Client: My target is a Flavobacterium type II toxin-antitoxin system toxin of the RelE/ParE family, possibly just one domain of it. What chemical problem does the site pose for a nanobody?

Consultant: Its largely helical surface mixes aromatic and aliphatic side chains with charges of both signs. A binder has to cover the greasy parts without stranding charged groups away from water or a partner. All structures and binding effects here are computed, and none has been tested in an experiment.

Client: The target sequence is: MKKKGYTLEIKEEARLDIFESYYYYSELNKDLGIRFLKYIESTITDITVNPEHYQIKRSPYREAIVSKFPFVVVYQFTGNAIIVFSVFNTWRNPSKKPL

The starting nanobody is: QVQLQESGGGLVQAGGSLRLSCAVSGSTYPIDIMDWYRQAPGKQRELVASLISGVGTKYADSVKGRFTITRDNAKNTVYLQMNSLKPEDTAVYYCHAYNLLGPYLGGDSEYWGQGTQVTVSS

Co-folded model of the target and the binder:
Amino acid sequence: MKKKGYTLEIKEEARLDIFESYYYYSELNKDLGIRFLKYIESTITDITVNPEHYQIKRSPYREAIVSKFPFVVVYQFTGNAIIVFSVFNTWRNPSKKPL
Amino acid sequence: QVQLQESGGGLVQAGGSLRLSCAVSGSTYPIDIMDWYRQAPGKQRELVASLISGVGTKYADSVKGRFTITRDNAKNTVYLQMNSLKPEDTAVYYCHAYNLLGPYLGGDSEYWGQGTQVTVSS
Repeated sequence: MKKKGYTLEIKEEARLDIFESYYYYSELNKDLGIRFLKYIESTITDITVNPEHYQIKRSPYREAIVSKFPFVVVYQFTGNAIIVFSVFNTWRNPSKKPL
Repeated sequence: QVQLQESGGGLVQAGGSLRLSCAVSGSTYPIDIMDWYRQAPGKQRELVASLISGVGTKYADSVKGRFTITRDNAKNTVYLQMNSLKPEDTAVYYCHAYNLLGPYLGGDSEYWGQGTQVTVSS
């Protein structure tokens, strides 16, 4: 049963991060793009179930690690709202993280 | 429930054209990704063309310049215009849809059509 009471917003920048990475992985392997999307989806679901589970890395932002892929989901939980700001490739230079 | 129905396949001579359609029904929210995949006998399924809402379109190198993916929002239909067809394009073509928030909204994230056969004769 899905968690109720929290709102979820995915910022356009995060949506673009996800789908540009989907293109990248799909070119490498026909199944890899779809697998990437499923792990992102699982990570967002875990956030919605327990938004305070993941560590605040740079206040007020939390980072949820994406299993099997070198990505983190950067989000904020305030009041009853979950806002996903970016999906960052952890193999990139951390100084390029948008938050 | 989201359902995808492909149509427009058939037999065509090399150098000819076909237009595939994928009618989308049962969606109560925008679909993030609409793709065409194909699978030739004995081969693995491969991505042919993608249309990502807000991002753009992408094509496999083998079809670039010959195939065009488009969307008619009024008809909720995605098309694959296939020109300059080659025998190597012979495959079952599948429409694929993805929505990131589907499971959050009580649905699935991924949907596949049943496929439509395209046969290009020399």

Where does it sit?

Consultant: Numbering runs sequentially along each chain, with no antibody scheme. The binder's CDR1 and CDR2 lie around target R15, F19, Y22 and Y23, with framework residues alongside. CDR3 reaches from the helix bearing target L37, E41 and I44 to strand residues L8 and I10.

Client: What does V55R do in the binder's CDR2?

Consultant: It is computed to be favorable and starts our working design. Valine rests against target L16, whereas the longer, positive arginine lies along E20 and forms a salt bridge with it. That pairing may help in this pose, though contacts elsewhere change too.

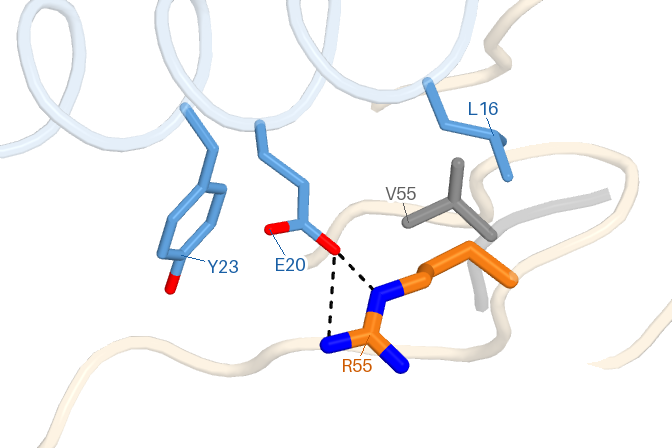
V55R near target L16, E20 and Y23, with the old side chain gray, the new one orange and target residues blue. The close-ups each come from a single predicted structure, whose polar contacts are dashed; some don't hold up in repeat predictions, and the text doesn't count them.

Client: And E110L, in CDR3?

Consultant: That mutation is computed to be unfavorable, so glutamate stays. It touches target I34 and pairs with K38. Leucine still meets K38 but cannot balance its charge, a likely cost, and binder Y98 also loses its hydrogen bond to target E41.

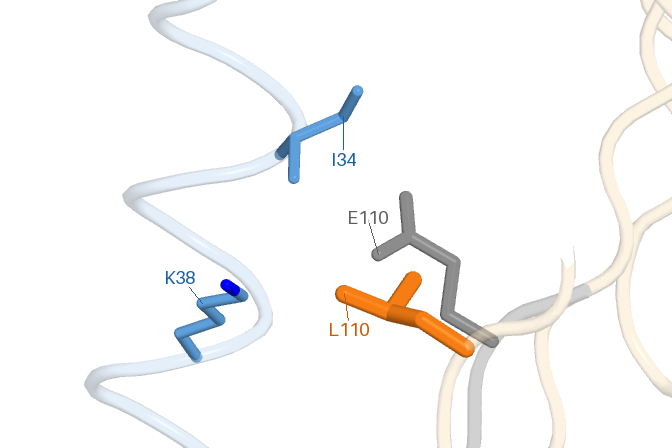
E110L beside target I34 and K38.

Client: How does Y98N in the same loop fare?

Consultant: The computed effect is strongly unfavorable, with no reliable placement of the nanobody. Tyrosine contacts target F19 and L37 while hydrogen bonding to E41 and the L37 backbone. Asparagine is polar too, but probably too short to span those partners.

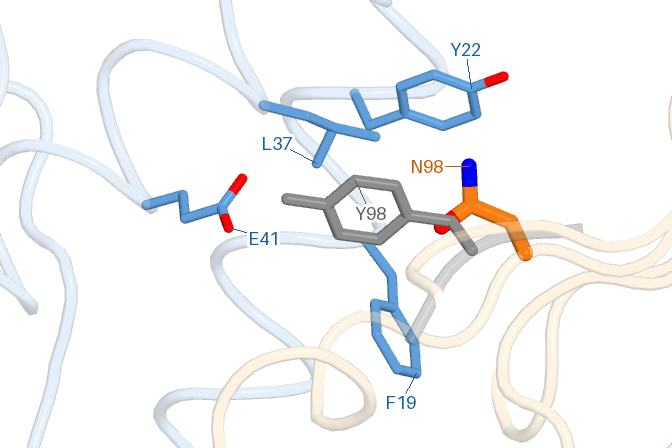
Y98N with target F19, Y22, L37 and E41.

Client: Suppose we combine S50T and Y59W in CDR2 with L100S in CDR3.

Consultant: Together they are computed to be very unfavorable, and the binding geometry becomes uncertain. In the working design, S50 touches target Y23, Y59 makes a backbone hydrogen bond with it, and L100 lies against target I10 and I44. Serine would give up that nonpolar cover, but no single mutation can be blamed.

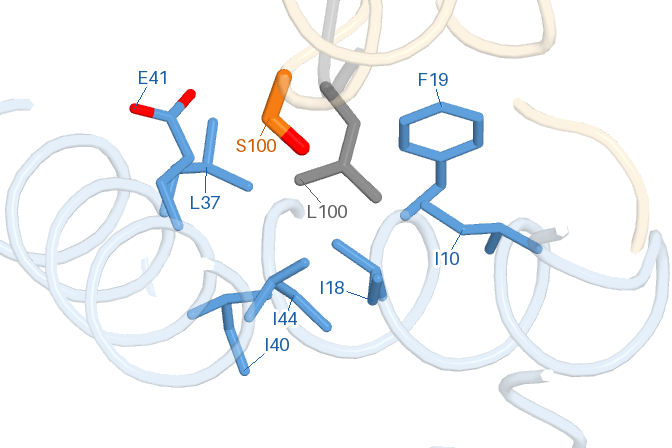
L100S among target I10, I18, F19, L37, I40, E41 and I44.

Client: What about L100P, L105P and S109L, all in CDR3?

Consultant: This variant is computed to be highly unfavorable and yields no trustworthy complex. Besides replacing L100, it changes L105, which grazes target K2, and removes the S109 hydroxyl that bonds to target K38 and E41. Two prolines could also distort the loop, though these effects cannot be separated.

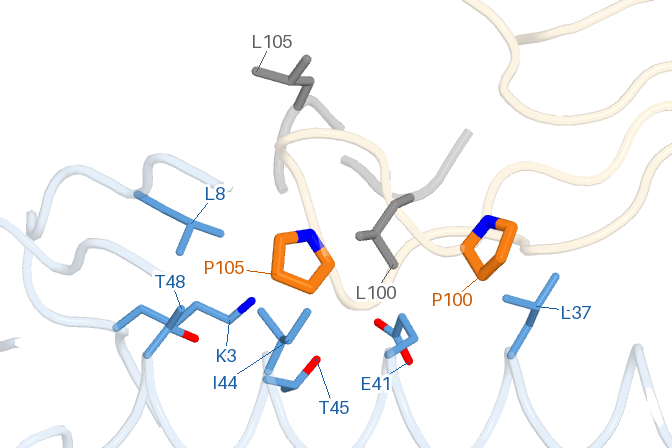
L100P and L105P with target K3, L8, L37, E41, I44, T45 and T48.

Client: What happens with S50R alone?

Consultant: It is computed to be strongly unfavorable. The small serine sits against target Y23, while arginine contacts and hydrogen bonds to Y22. Binder D35 and Y37 lose their own bonds to Y22, suggesting that the bulky newcomer displaces its neighbors without making up for it.

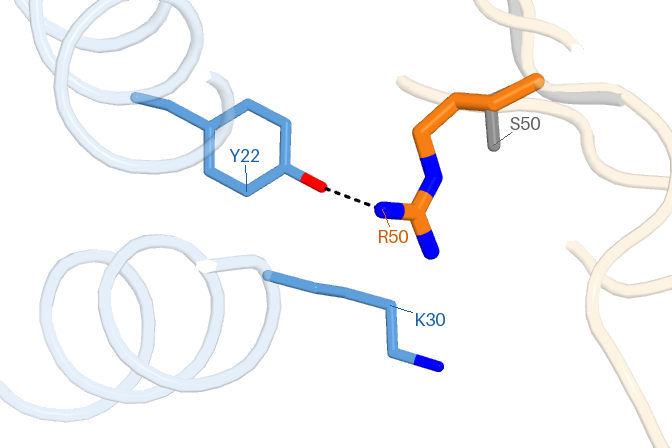
S50R near target Y22 and K30, with the old binder overlaid on the new pose.

Client: And D32T and D35E in CDR1, together with Y98N?

Consultant: The set is computed to be very unfavorable, leaving no dependable pose. Before mutation, D32 pairs with target R15 and touches F19, and D35 bonds to target Y22. Since Y98N has a similar predicted effect alone, we learn little about the CDR1 changes.

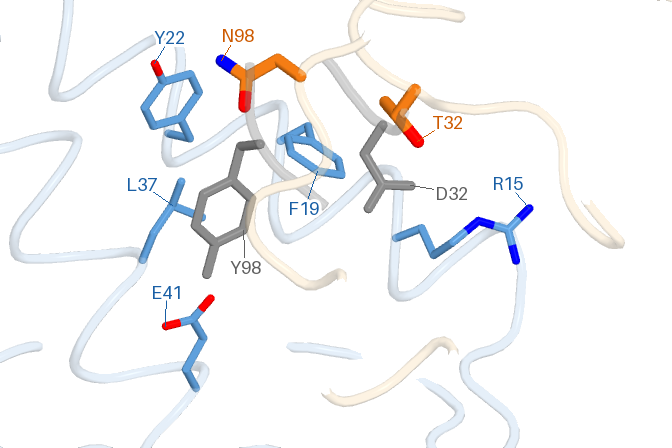
Y98N and D32T with target R15, F19, Y22, L37 and E41.

Client: How does Y98L compare with the working design?

Consultant: Leucine is computed to be sharply unfavorable, so tyrosine remains. The contact with target L37 survives, but the F19 contact and both hydrogen bonds go, as do the bonds from binder D35 and Y37 to target Y22. Hydrophobicity alone appears insufficient here.

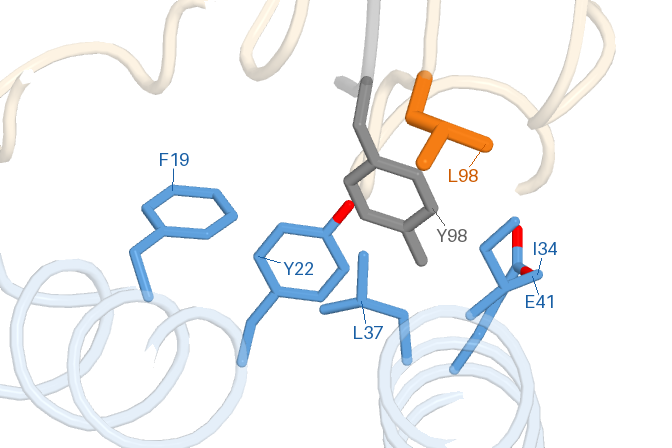
Y98L with target F19, Y22, I34, L37 and E41.

Client: What does L100F do?

Consultant: It is computed to be favorable and joins the working design. Where leucine meets target I10 and I44, phenylalanine nestles among I18, F19, L37, I40, E41 and I44. The broad ring plausibly fills this mostly nonpolar patch better. The pose also shifts: binder D35 and Y37 give up their bonds to target Y22, D35 pairs with K30, and binder I52 gains contact with Y22 and Y23.

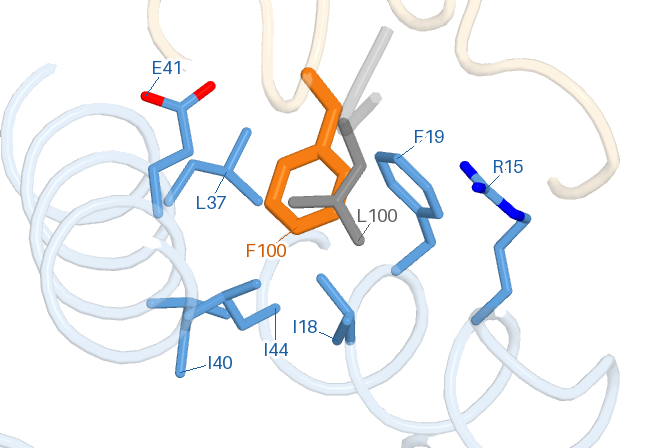
L100F among target R15, I18, F19, L37, I40, E41 and I44.

Client: And L105S, further along CDR3?

Consultant: The computed result is unfavorable, and we keep leucine. It now leans on target M1, while serine finds no lasting partner. The salt bridges from binder D35 to target K30 and binder K58 to target E27 also disappear, so the cost may extend beyond the local contact.

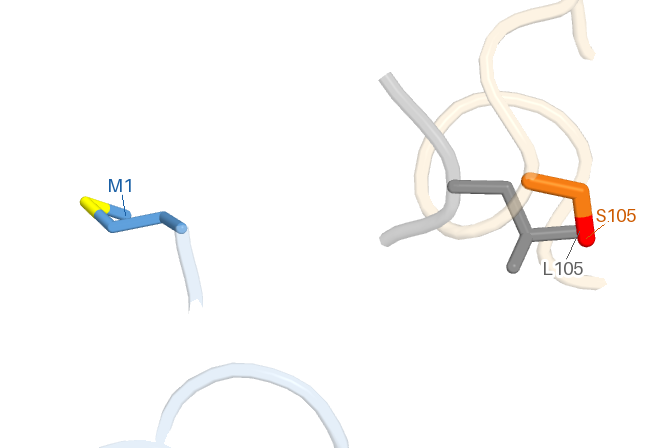
L105S near target M1.

Client: What if S53L in CDR2 accompanies N99L and P103G in CDR3?

Consultant: The trio is computed to be favorable, and all three are carried forward. L53 brushes target R15, where serine has no steady contact. Residue 99 only skims target E41 before and after, and glycine loses proline's faint contact with E41. These contacts do not explain the gain or show which mutation supplies it.

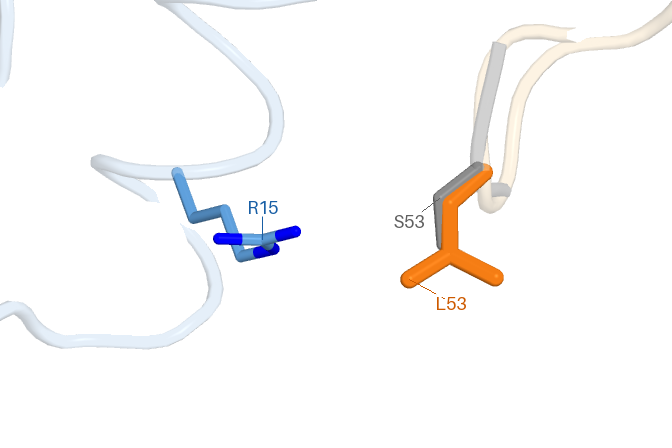
S53L near target R15.

Client: How is F100K received?

Consultant: Lysine is computed to be severely unfavorable, with no convincing pose. Although target E41 is nearby, phenylalanine's other neighbors are hydrophobic. Losing the ring and burying a charge among them probably outweighs any pairing.

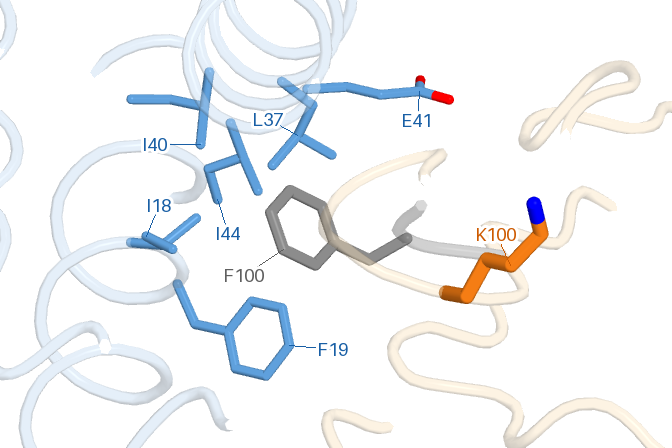
F100K among target I18, F19, L37, I40, E41 and I44.

Client: What about reverting with R55V?

Consultant: That is computed to be roughly neutral, and arginine stays. Valine loses the salt bridge to target E20 but keeps contact with E20 and Y23 and adds F19. In the shifted pose, nonpolar contact seems to serve about as well as the charge pair.

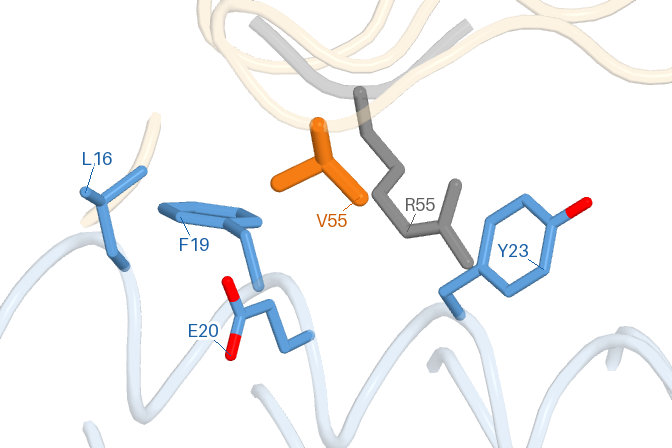
R55V with target L16, F19, E20 and Y23.

Client: And D32V in CDR1?

Consultant: Its computed effect is heavily unfavorable. Valine still touches target F19 but cannot form aspartate's salt bridge with R15, and binder I33 loses its F19 contact. The negative charge likely helps anchor this loop.

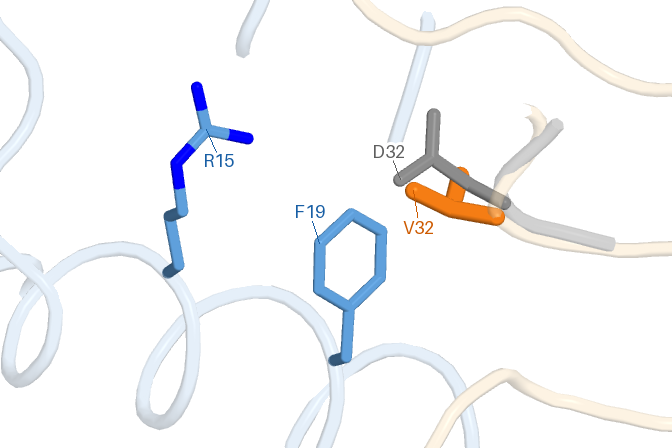
D32V beside target R15 and F19.

Client: What follows from reverting with L99N?

Consultant: It is computed to be strongly unfavorable, so leucine stays. Either residue hardly reaches target E41, although binder K58 loses a hydrogen bond to the target S26 backbone. Leucine evidently matters in this background, perhaps by shaping CDR3, but its direct contacts do not explain why.

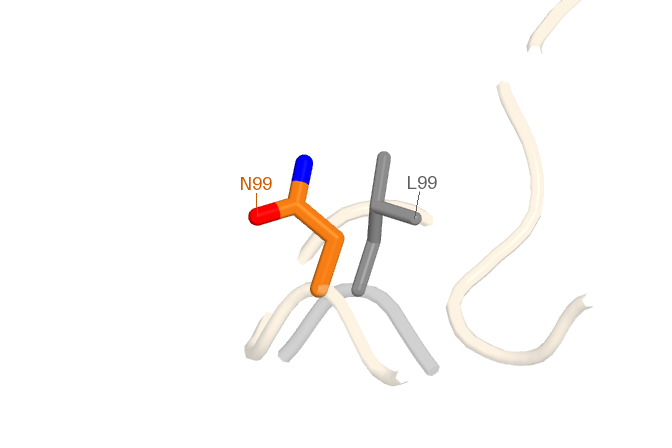
L99N, with no target residue close enough to be drawn.

Client: How does Y98I turn out?

Consultant: Isoleucine is computed to be very unfavorable. Tyrosine now lies against target I34, L37 and E41 and hydrogen bonds to E41, while isoleucine keeps only I34. New backbone hydrogen bonds from binder G103 and Y104 do not compensate. As with asparagine and leucine, the ring's reach and its hydroxyl seem to be missed.

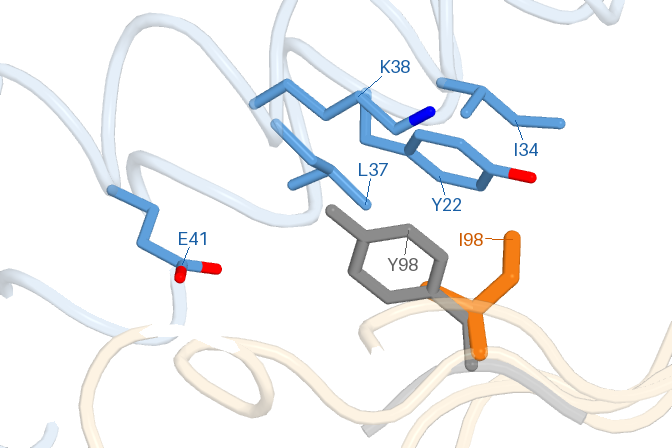
Y98I with target Y22, I34, L37, K38 and E41.

Client: Which design is best overall?

Consultant: The one carrying S53L, V55R, N99L, L100F and P103G. It is computed to be far more favorable than the start, with a confidently modeled interface.

Its sequence is: QVQLQESGGGLVQAGGSLRLSCAVSGSTYPIDIMDWYRQAPGKQRELVASLILGRGTKYADSVKGRFTITRDNAKNTVYLQMNSLKPEDTAVYYCHAYLFLGGYLGGDSEYWGQGTQVTVSS

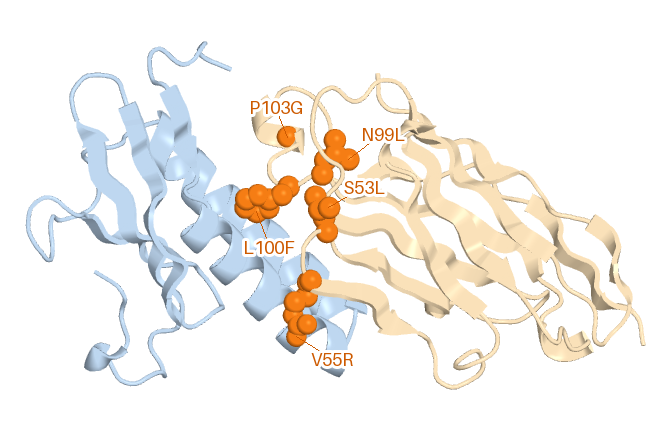
The whole final complex, with the target pale blue, the binder pale orange and side chains that differ from the start as orange spheres.

Client: So what does this target want from a binder?

Consultant: The predictions favor an aromatic core in CDR3: phenylalanine at 100 in the patch around target I18, F19, L37, I40 and I44, and tyrosine at 98, covering I34 and L37 while bonding to E41. Around that, they favor acidic residues at binder 32 and 110, opposite target R15 and K38, and leucine at 99 and 105. Binder 55 accepts arginine or valine in the final pose.

The model also places binder I33 and I52 against the target's aromatics and L101 and Y104 against its strand residues, and pairs binder D35 and K58 with target K30 and E27, though none of these is varied alone. The predictions argue against replacing the ring at 98 with a smaller side chain, putting lysine at 100 or arginine at 50, and trading the charges at 32 and 110 for hydrophobic groups.